# Fitting a helical minibinder to an SCP2 domain

The site on this SCP2 domain-containing protein poses a mixed chemical problem. Its helices and strands present aliphatic and aromatic side chains alongside acids, lysines and glutamines. A binder has to cover the nonpolar surface without crowding it or stranding a charge away from water.

Target sequence: MSLKNDKFPSSAAFDEINNALNASEADRKDAMKQGNAVFAFTLKNAAGETESWHIDLKNKGAVGTGVGEKPTVTLSLSESDFGSLVAGKANAQRLFMSGKLKIKGDVMKATKLDPILKKAQTKAKL

Starting binder, 68 residues: QMSERLREFIREYLGSFREFIEEKLKEFEEEEEEEEDEEERRRRFREELAAELLGNKALAIIQFLLHR

Co-folded model of the target and the binder:
Amino acid sequence: MSLKNDKFPSSAAFDEINNALNASEADRKDAMKQGNAVFAFTLKNAAGETESWHIDLKNKGAVGTGVGEKPTVTLSLSESDFGSLVAGKANAQRLFMSGKLKIKGDVMKATKLDPILKKAQTKAKL
Amino acid sequence: QMSERLREFIREYLGSFREFIEEKLKEFEEEEEEEEDEEERRRRFREELAAELLGNKALAIIQFLLHR
Repeated sequence: MSLKNDKFPSSAAFDEINNALNASEADRKDAMKQGNAVFAFTLKNAAGETESWHIDLKNKGAVGTGVGEKPTVTLSLSESDFGSLVAGKANAQRLFMSGKLKIKGDVMKATKLDPILKKAQTKAKL
Repeated sequence: QMSERLREFIREYLGSFREFIEEKLKEFEEEEEEEEDEEERRRRFREELAAELLGNKALAIIQFLLHR
């Protein structure tokens, strides 16, 4: 029922996200169309414990516990940084540059669609 | 209405990430490789950018859902 884990206070956001997806079928379908992937989040709390959640915007349009069966990408960051990001108080690019946000995944099939990636691929060839 | 706003929000959220991608591309070009395995270096760089872009897209969608 609840996705929040009290040892990870910012995980309350996963309940909010799931509620938003359930509140409107139109919104859920829009999010699935734009996301079209399964996004896993692994949070680390101050005690050094880790827990995972996933947002399935490919098949189910729902949030669940754990990384799921086959996430497209996994985002790893501290619970407190995740809280700051969802509150709009942290910058994702800065977290990347400082190593506080790590993103990895099986992205071979997803790499062709974004114009930014296409430009980077062309320029990197030179 | 909603699908247009979501697409626009994602584009704006990724705007500053596009600037950082350009910085990373500049660093990639300046990081001359002594080893001649350029194909593997380029492939790894492309895969890293794709993962980062997709992850930031997820964050944009989350922000939109939480503040709509």

The binder has two helices. Helix 1 reaches target D30, Q34, F96 and K123, while helix 2 meets a nonpolar surface that includes target I17, F39, L85 and V107. All structures here are computed models of the complex, and the binding outcomes are predictions drawn from them, with nothing measured. Each step modifies the best design so far.

## 1. A58V/I61F

When A58V/I61F is introduced into the starting design, predicted binding is greatly weakened. In helix 2, A58 originally rests against target F39, and I61 against target Q34 and L57. The variant cannot be placed reliably on the target, so its contacts are unknown. Both side chains grow, which suggests crowding, although either could be responsible. The starting design stays.

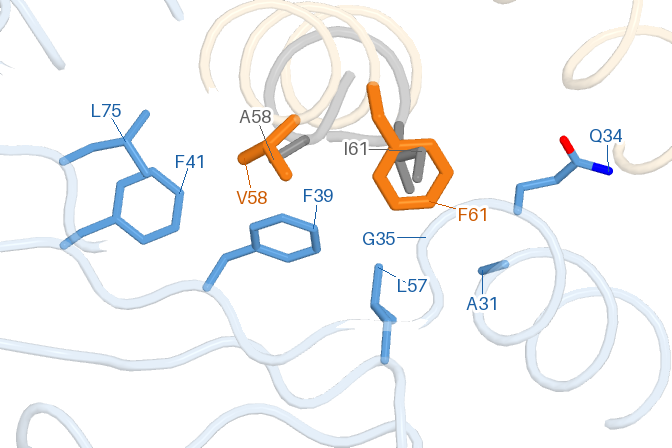
A58V/I61F near target Q34, F39 and L57, with old side chains gray, new ones orange and target residues blue. In every panel, a dashed line is a polar contact in that particular model; the text goes by what most predictions agree on, which may be fewer bonds.

## 2. M2F

Against the target, the M2F variant is predicted to perform on par with the starting design. At the beginning of helix 1, methionine only grazes target D27 and D30, whereas phenylalanine lies against both. Elsewhere, binder S3, R46 and A50 lose contacts. An aromatic ring probably gains little beside acidic residues, and the substitution is not kept.

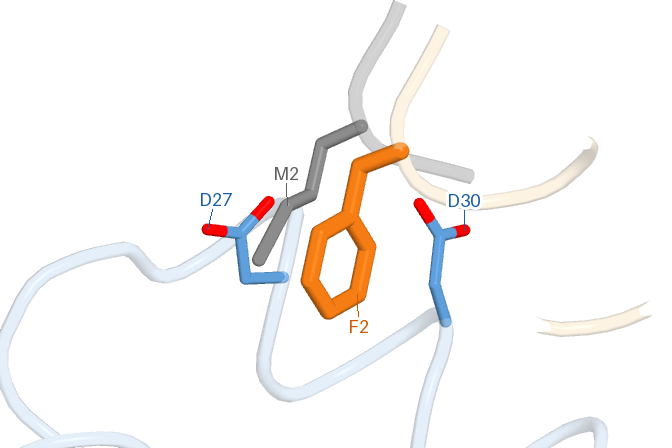
M2F beside target D27 and D30.

## 3. E52M/R68Q

E52M/R68Q gives what is predicted to be a better binder than the starting design. In helix 2, E52 skims target F96 and I103, while methionine settles against F96. A flexible, nonpolar thioether plausibly suits that ring better than a carboxylate does. At the binder's C-terminus, R68Q gives up a salt bridge to target D27. Neither effect is isolated, and both substitutions are carried forward.

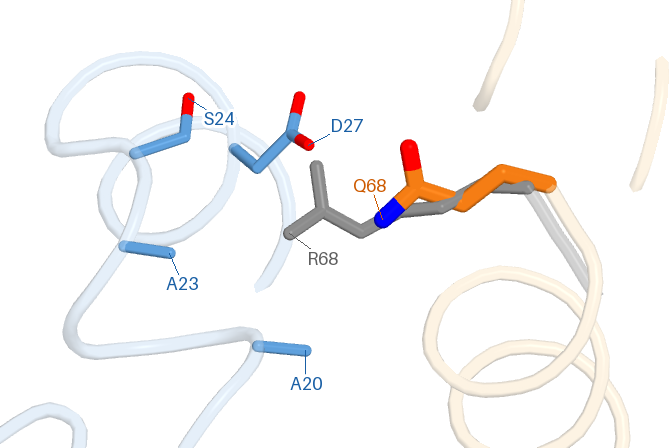
R68Q with target A20, A23, S24 and D27.

## 4. S3A/E22R

In this model, S3A/E22R appears to leave the binder worse at binding than the best design so far. In helix 1, position 3 goes from slight contact with target D30 to a backbone hydrogen bond. Binder E22 lies just within reach of target K123, but arginine there finds no stable partner. Replacing an acid with a base near lysine may be the cost. Neither substitution is kept.

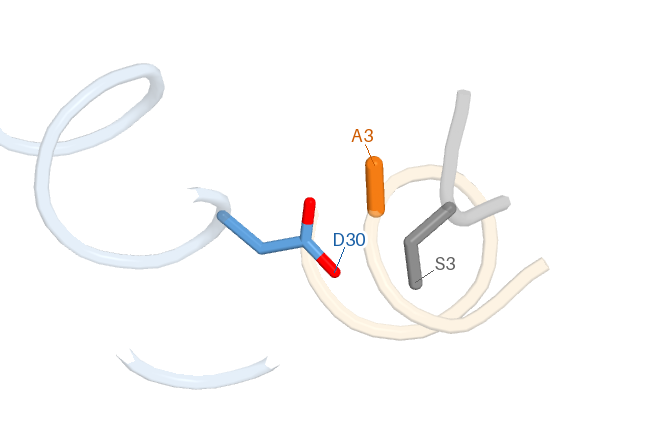
S3A next to target D30.

## 5. E29K/F45N

When E29K/F45N enters the best design so far, modelled binding falls sharply. F45 in helix 2 leans on target L126, which asparagine hardly reaches. In helix 1, E29K loses a faint contact with target K123 and A124, and binder R18 now sits near the like-charged K123. Lost nonpolar cover and added positive charge could both contribute. The pair is dropped.

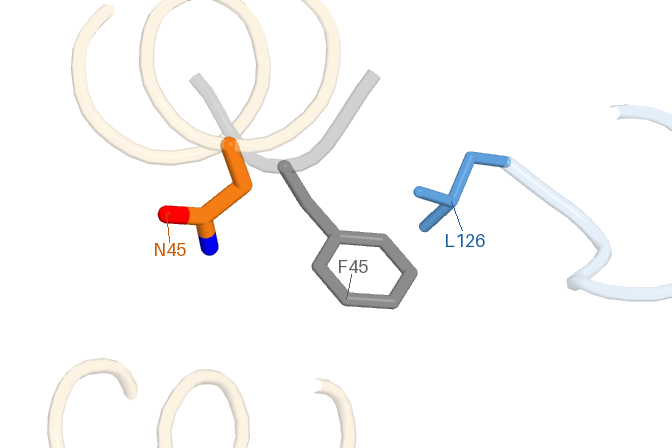
F45N beside target L126.

## 6. L6E/S16I

The L6E/S16I variant is predicted to perform far worse than the best design so far. In helix 1, L6 lies against target D30 and Q34. Glutamate forms a salt bridge with target K33 but also brings negative charge close to D30. Position 16, formerly brushing target N91 and Q93, gains a backbone hydrogen bond to Q93. The new polar bonds apparently cannot offset repulsion and lost packing, including that of binder I10 on target Q34. Both substitutions are discarded.

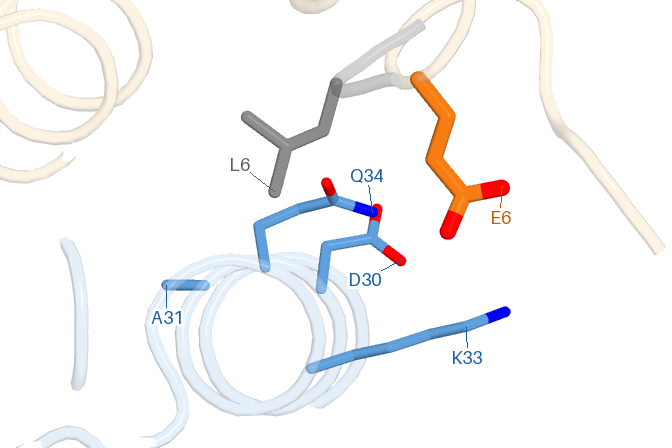
L6E among target D30, A31, K33 and Q34.

## 7. R46F/G55A

With R46F/G55A, the binder is expected to improve on the best design so far. In helix 2, R46 contacts target M108, Q121 and L126, while phenylalanine lies along target A120, Q121 and A124. Small alanines may offer the ring a flat seat. Position 55 stays in light contact with target L75 and I103 and now grazes target A92, and alanine generally stabilizes a helix relative to glycine. Both are carried forward, with the credit unresolved.

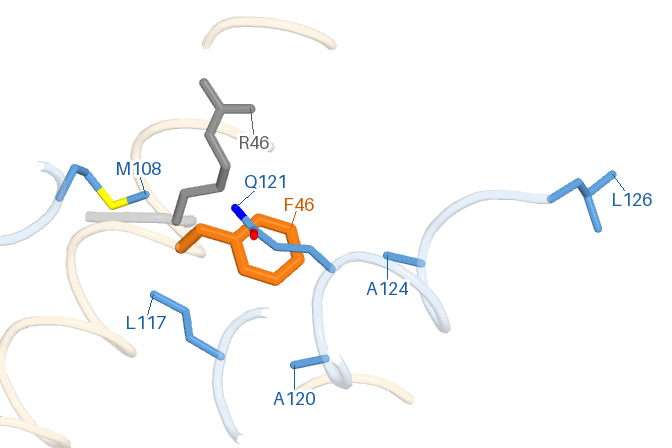
R46F with target M108, A120, Q121, A124 and L126.

## 8. L14I/Q68M

In the model, L14I/Q68M leaves binding much poorer than in the best design so far. L14 in helix 1 rests on target I116, which isoleucine only skims. Terminal Q68 brushes target D27, while methionine makes no lasting contact. The salt bridge from binder E22 to target K123 also disappears. Branching nearer the backbone may fit position 14 poorly, but that change is not tested alone. Neither is retained.

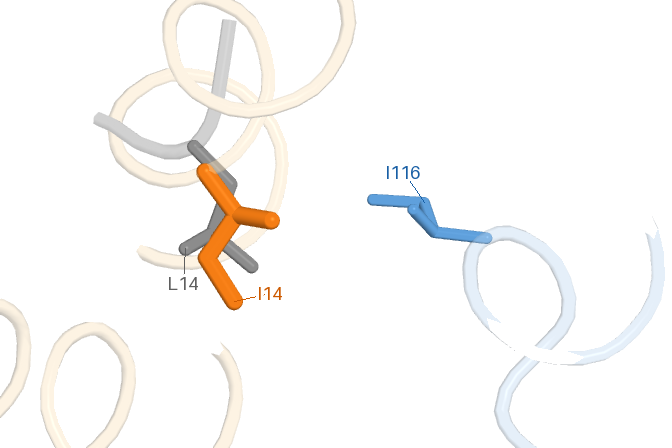
L14I next to target I116.

## 9. I62V

When I62V is introduced into the best design so far, predicted binding is weakened. I62 in helix 2 spans target I17, I55 and V86, whereas valine keeps only I17. Valine has the same branching with one carbon fewer, so this single substitution suggests that the nonpolar pocket needs isoleucine's reach. I62 stays.

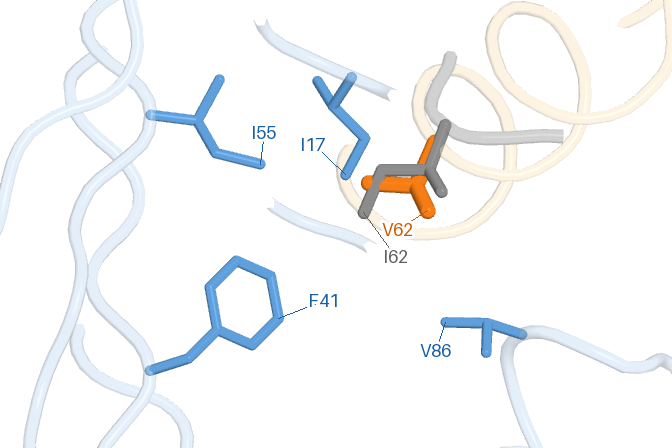
I62V among target I17, F41, I55 and V86.

## 10. R42Y/L66R

Against the target, R42Y/L66R is computed to perform worse than the best design so far. Both positions are in helix 2. Tyrosine at 42 keeps contact with target A124 but loses the hydrogen bond to its backbone. L66R trades packing against target E16 and I17 for a salt bridge to E16 and contact with target V86, including a hydrogen bond to its backbone. These may not repay the cost of taking arginine out of water. The pair is set aside.

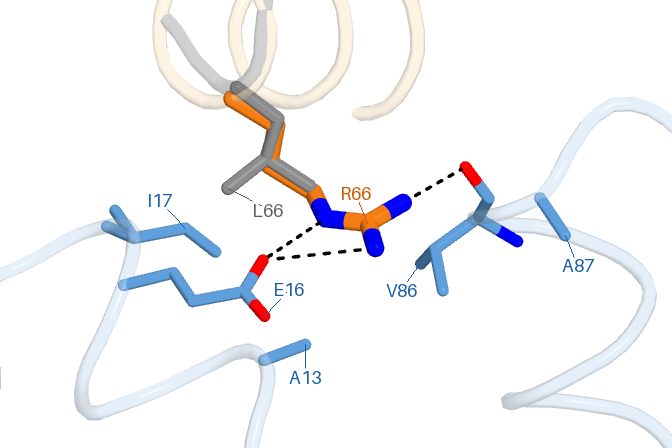
L66R with target E16, I17 and V86.

## 11. L6A/A50E

L6A/A50E yields a far poorer predicted binder than the best design so far. Shortening L6 in helix 1 keeps contact with target D30 but gives up target A31 and Q34. In helix 2, A50 sits against target V107 and T111, while glutamate lies against target V107 and L117. A carboxylate between aliphatic side chains is probably costly, and the shorter residue at 6 may add to the loss. Neither is kept.

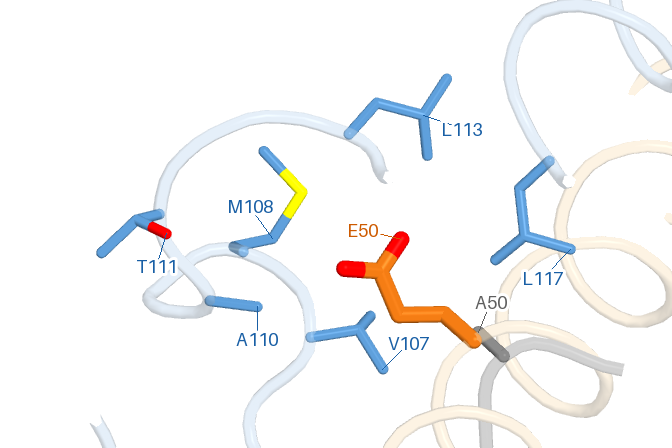
A50E near target V107, T111 and L117.

## 12. K24R/L53I

In this model, K24R/L53I appears to bind less well than the best design so far. K24 in helix 1 lies against target M97, which arginine scarcely meets. In helix 2, L53I shifts from target T111 and D114 to target D114, I116 and L117, while binder L14 loses I116. These mixed gains and losses do not clearly explain the result. Both substitutions are dropped.

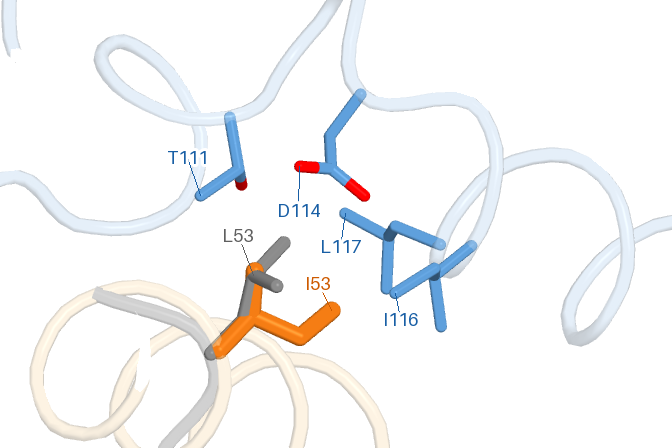
L53I with target T111, D114, I116 and L117.

## 13. R7F/L25R

Introducing R7F/L25R into the best design so far greatly weakens computed binding. In helix 1, R7 grazes target Q34, and L25 covers target A120 and K123. Neither replacement holds a steady contact. Leucine can rest on the hydrocarbon part of a lysine, whereas arginine brings a like charge, which may explain part of the decline. The pair is not retained.

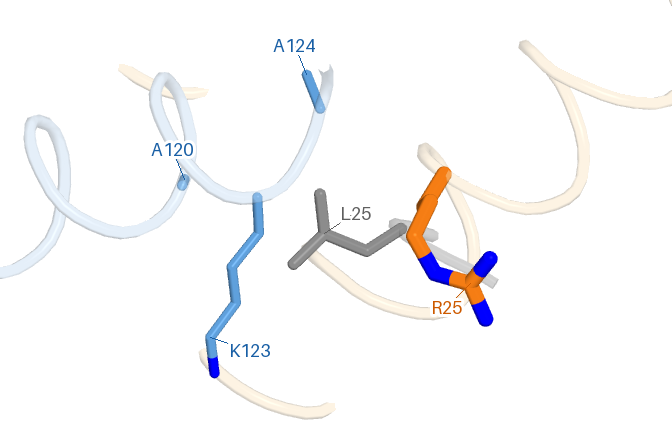
L25R near target A120, K123 and A124.

## 14. E48N/M52F

The E48N/M52F variant is expected to perform worse than the best design so far. In helix 2, E48 rests against target F96, and the shorter asparagine loses touch with the target. Phenylalanine at 52 meets target Q93 and F96, just as methionine does. Lost reach at 48 is a plausible cause, although a rigid ring at 52 could also matter. Neither is adopted.

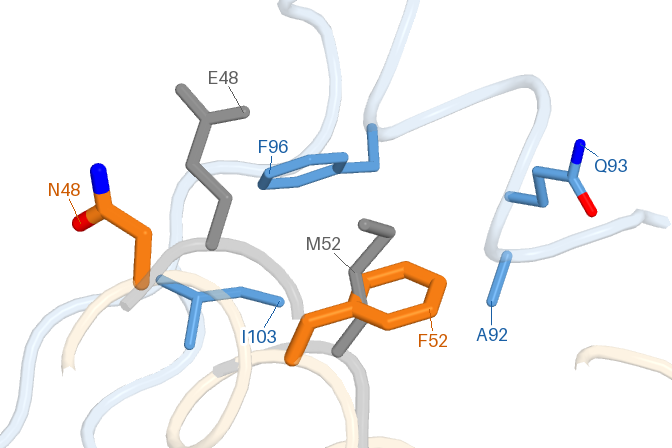
E48N/M52F with target A92, Q93, F96 and I103.

## 15. E48Y

E48Y alone gives a poorer predicted binder than the best design so far. Tyrosine contacts target F96, as glutamate does, but elsewhere binder E22, K24 and R42 lose interactions with target K123, M97 and A124, respectively. The bulky ring may shift the helices without gaining a new partner itself. It is not kept.

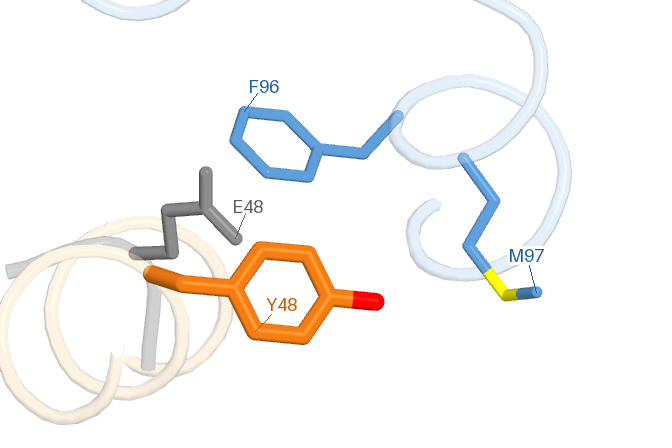
E48Y beside target F96 and M97.

## 16. A55G/L66H

As modelled, A55G/L66H leaves the binder far worse than the best design so far. Position 55 touches the target only lightly with either residue. At the end of helix 2, L66 contacts target E16 and I17, while histidine hydrogen-bonds to E16 and meets target A13 and V86. Like arginine in step 10, it loses I17. That loss and glycine's flexibility are both possible causes. The pair is discarded.

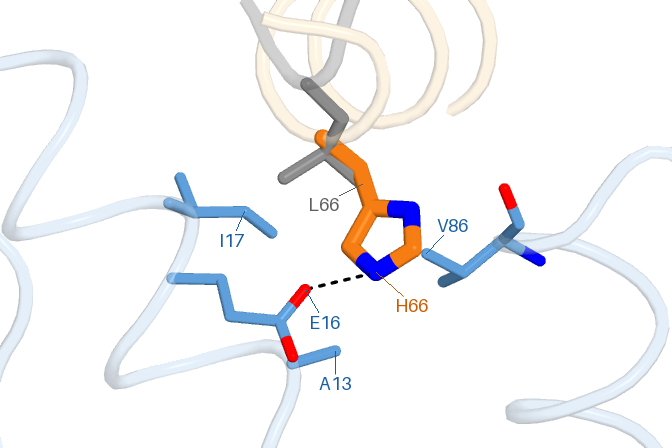
L66H among target A13, E16, I17 and V86.

## 17. E48R

When E48R is introduced into the best design so far, predicted binding is improved. Glutamate contacts target F96, while arginine covers both F96 and target M97, which binder K24 gives up. Neither asparagine nor tyrosine achieves this, so a long, flexible side chain seems to suit the position. Arginine's cationic group may also interact favorably with the aromatic ring. E48R is carried forward.

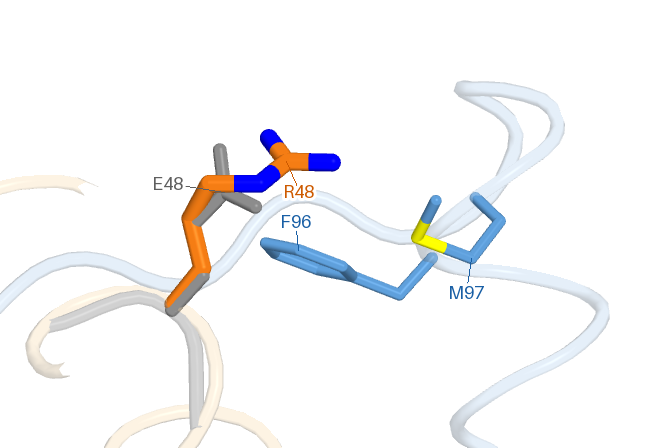
E48R beside target F96 and M97.

## 18. R7Q/F20L

Against the target, R7Q/F20L is predicted to perform worse than the best design so far. In helix 1, R7Q removes a positive charge near target K33 and leaves a faint contact with target Q34. Binder F20 spans target Q93 and M97, but leucine reaches only Q93. Lost cover of M97 may outweigh any relief of repulsion. Neither substitution is kept.

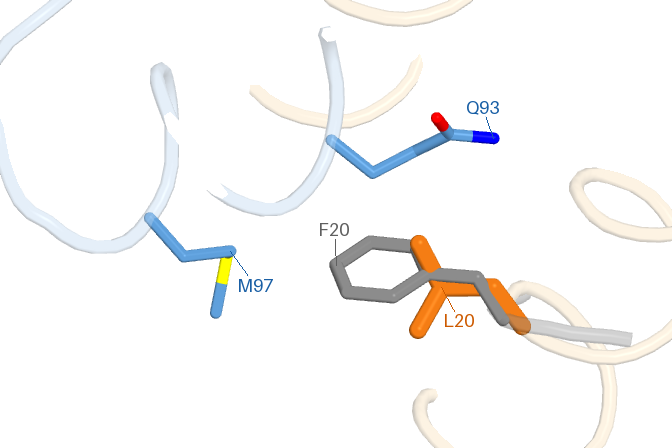
F20L with target Q93 and M97.

## The resulting design

The best design overall comes from step 17 and carries R46F/E48R/E52M/G55A/R68Q. It is predicted to bind far better than the start, with a confidently modelled interface.

Final sequence: QMSERLREFIREYLGSFREFIEEKLKEFEEEEEEEEDEEERRRRFFERLAAMLLANKALAIIQFLLHQ

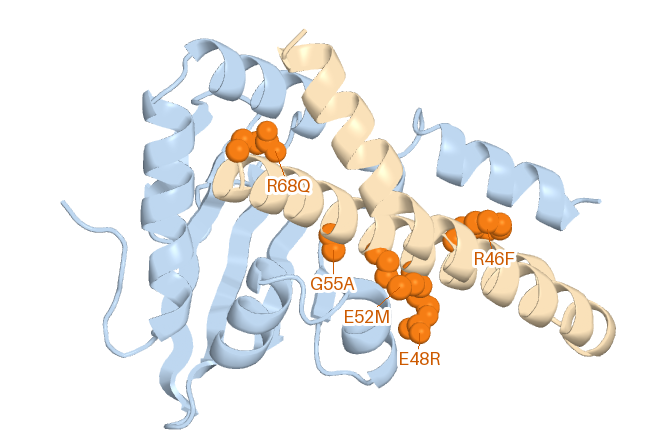
The whole final complex, with the target pale blue, the binder pale orange and side chains that differ from the start as orange spheres.

## What this target wants from a binder

The predictions favor a largely nonpolar face on helix 2, with side chains closely matched to the available space. Binder I62 reaches target I17, I55 and V86, and even valine falls short. L66 covers target E16 and I17, while L54, L59 and L65 supply further packing that no step tests. The favored designs keep alanine at 50 and 58, leucine at 53 and isoleucine at 61.

Around target F96 and M97, the models favor long or broad side chains: binder R48, M52 and F20. Along the target's C-terminal helix, they favor binder F46, leucines at 14 and 25, and an acid at 22 facing target K123. Among these preferences, only R48 and I62 rest on single substitutions, and the others are inferred from pairs.

The predictions argue against enlarging binder positions 58 and 61 together, trimming side chains that already pack well, and placing acids at 6 or 50 or bases near target K123. They also caution against trading a well-seated leucine, as at 6 or 66, for a new salt bridge or hydrogen bond.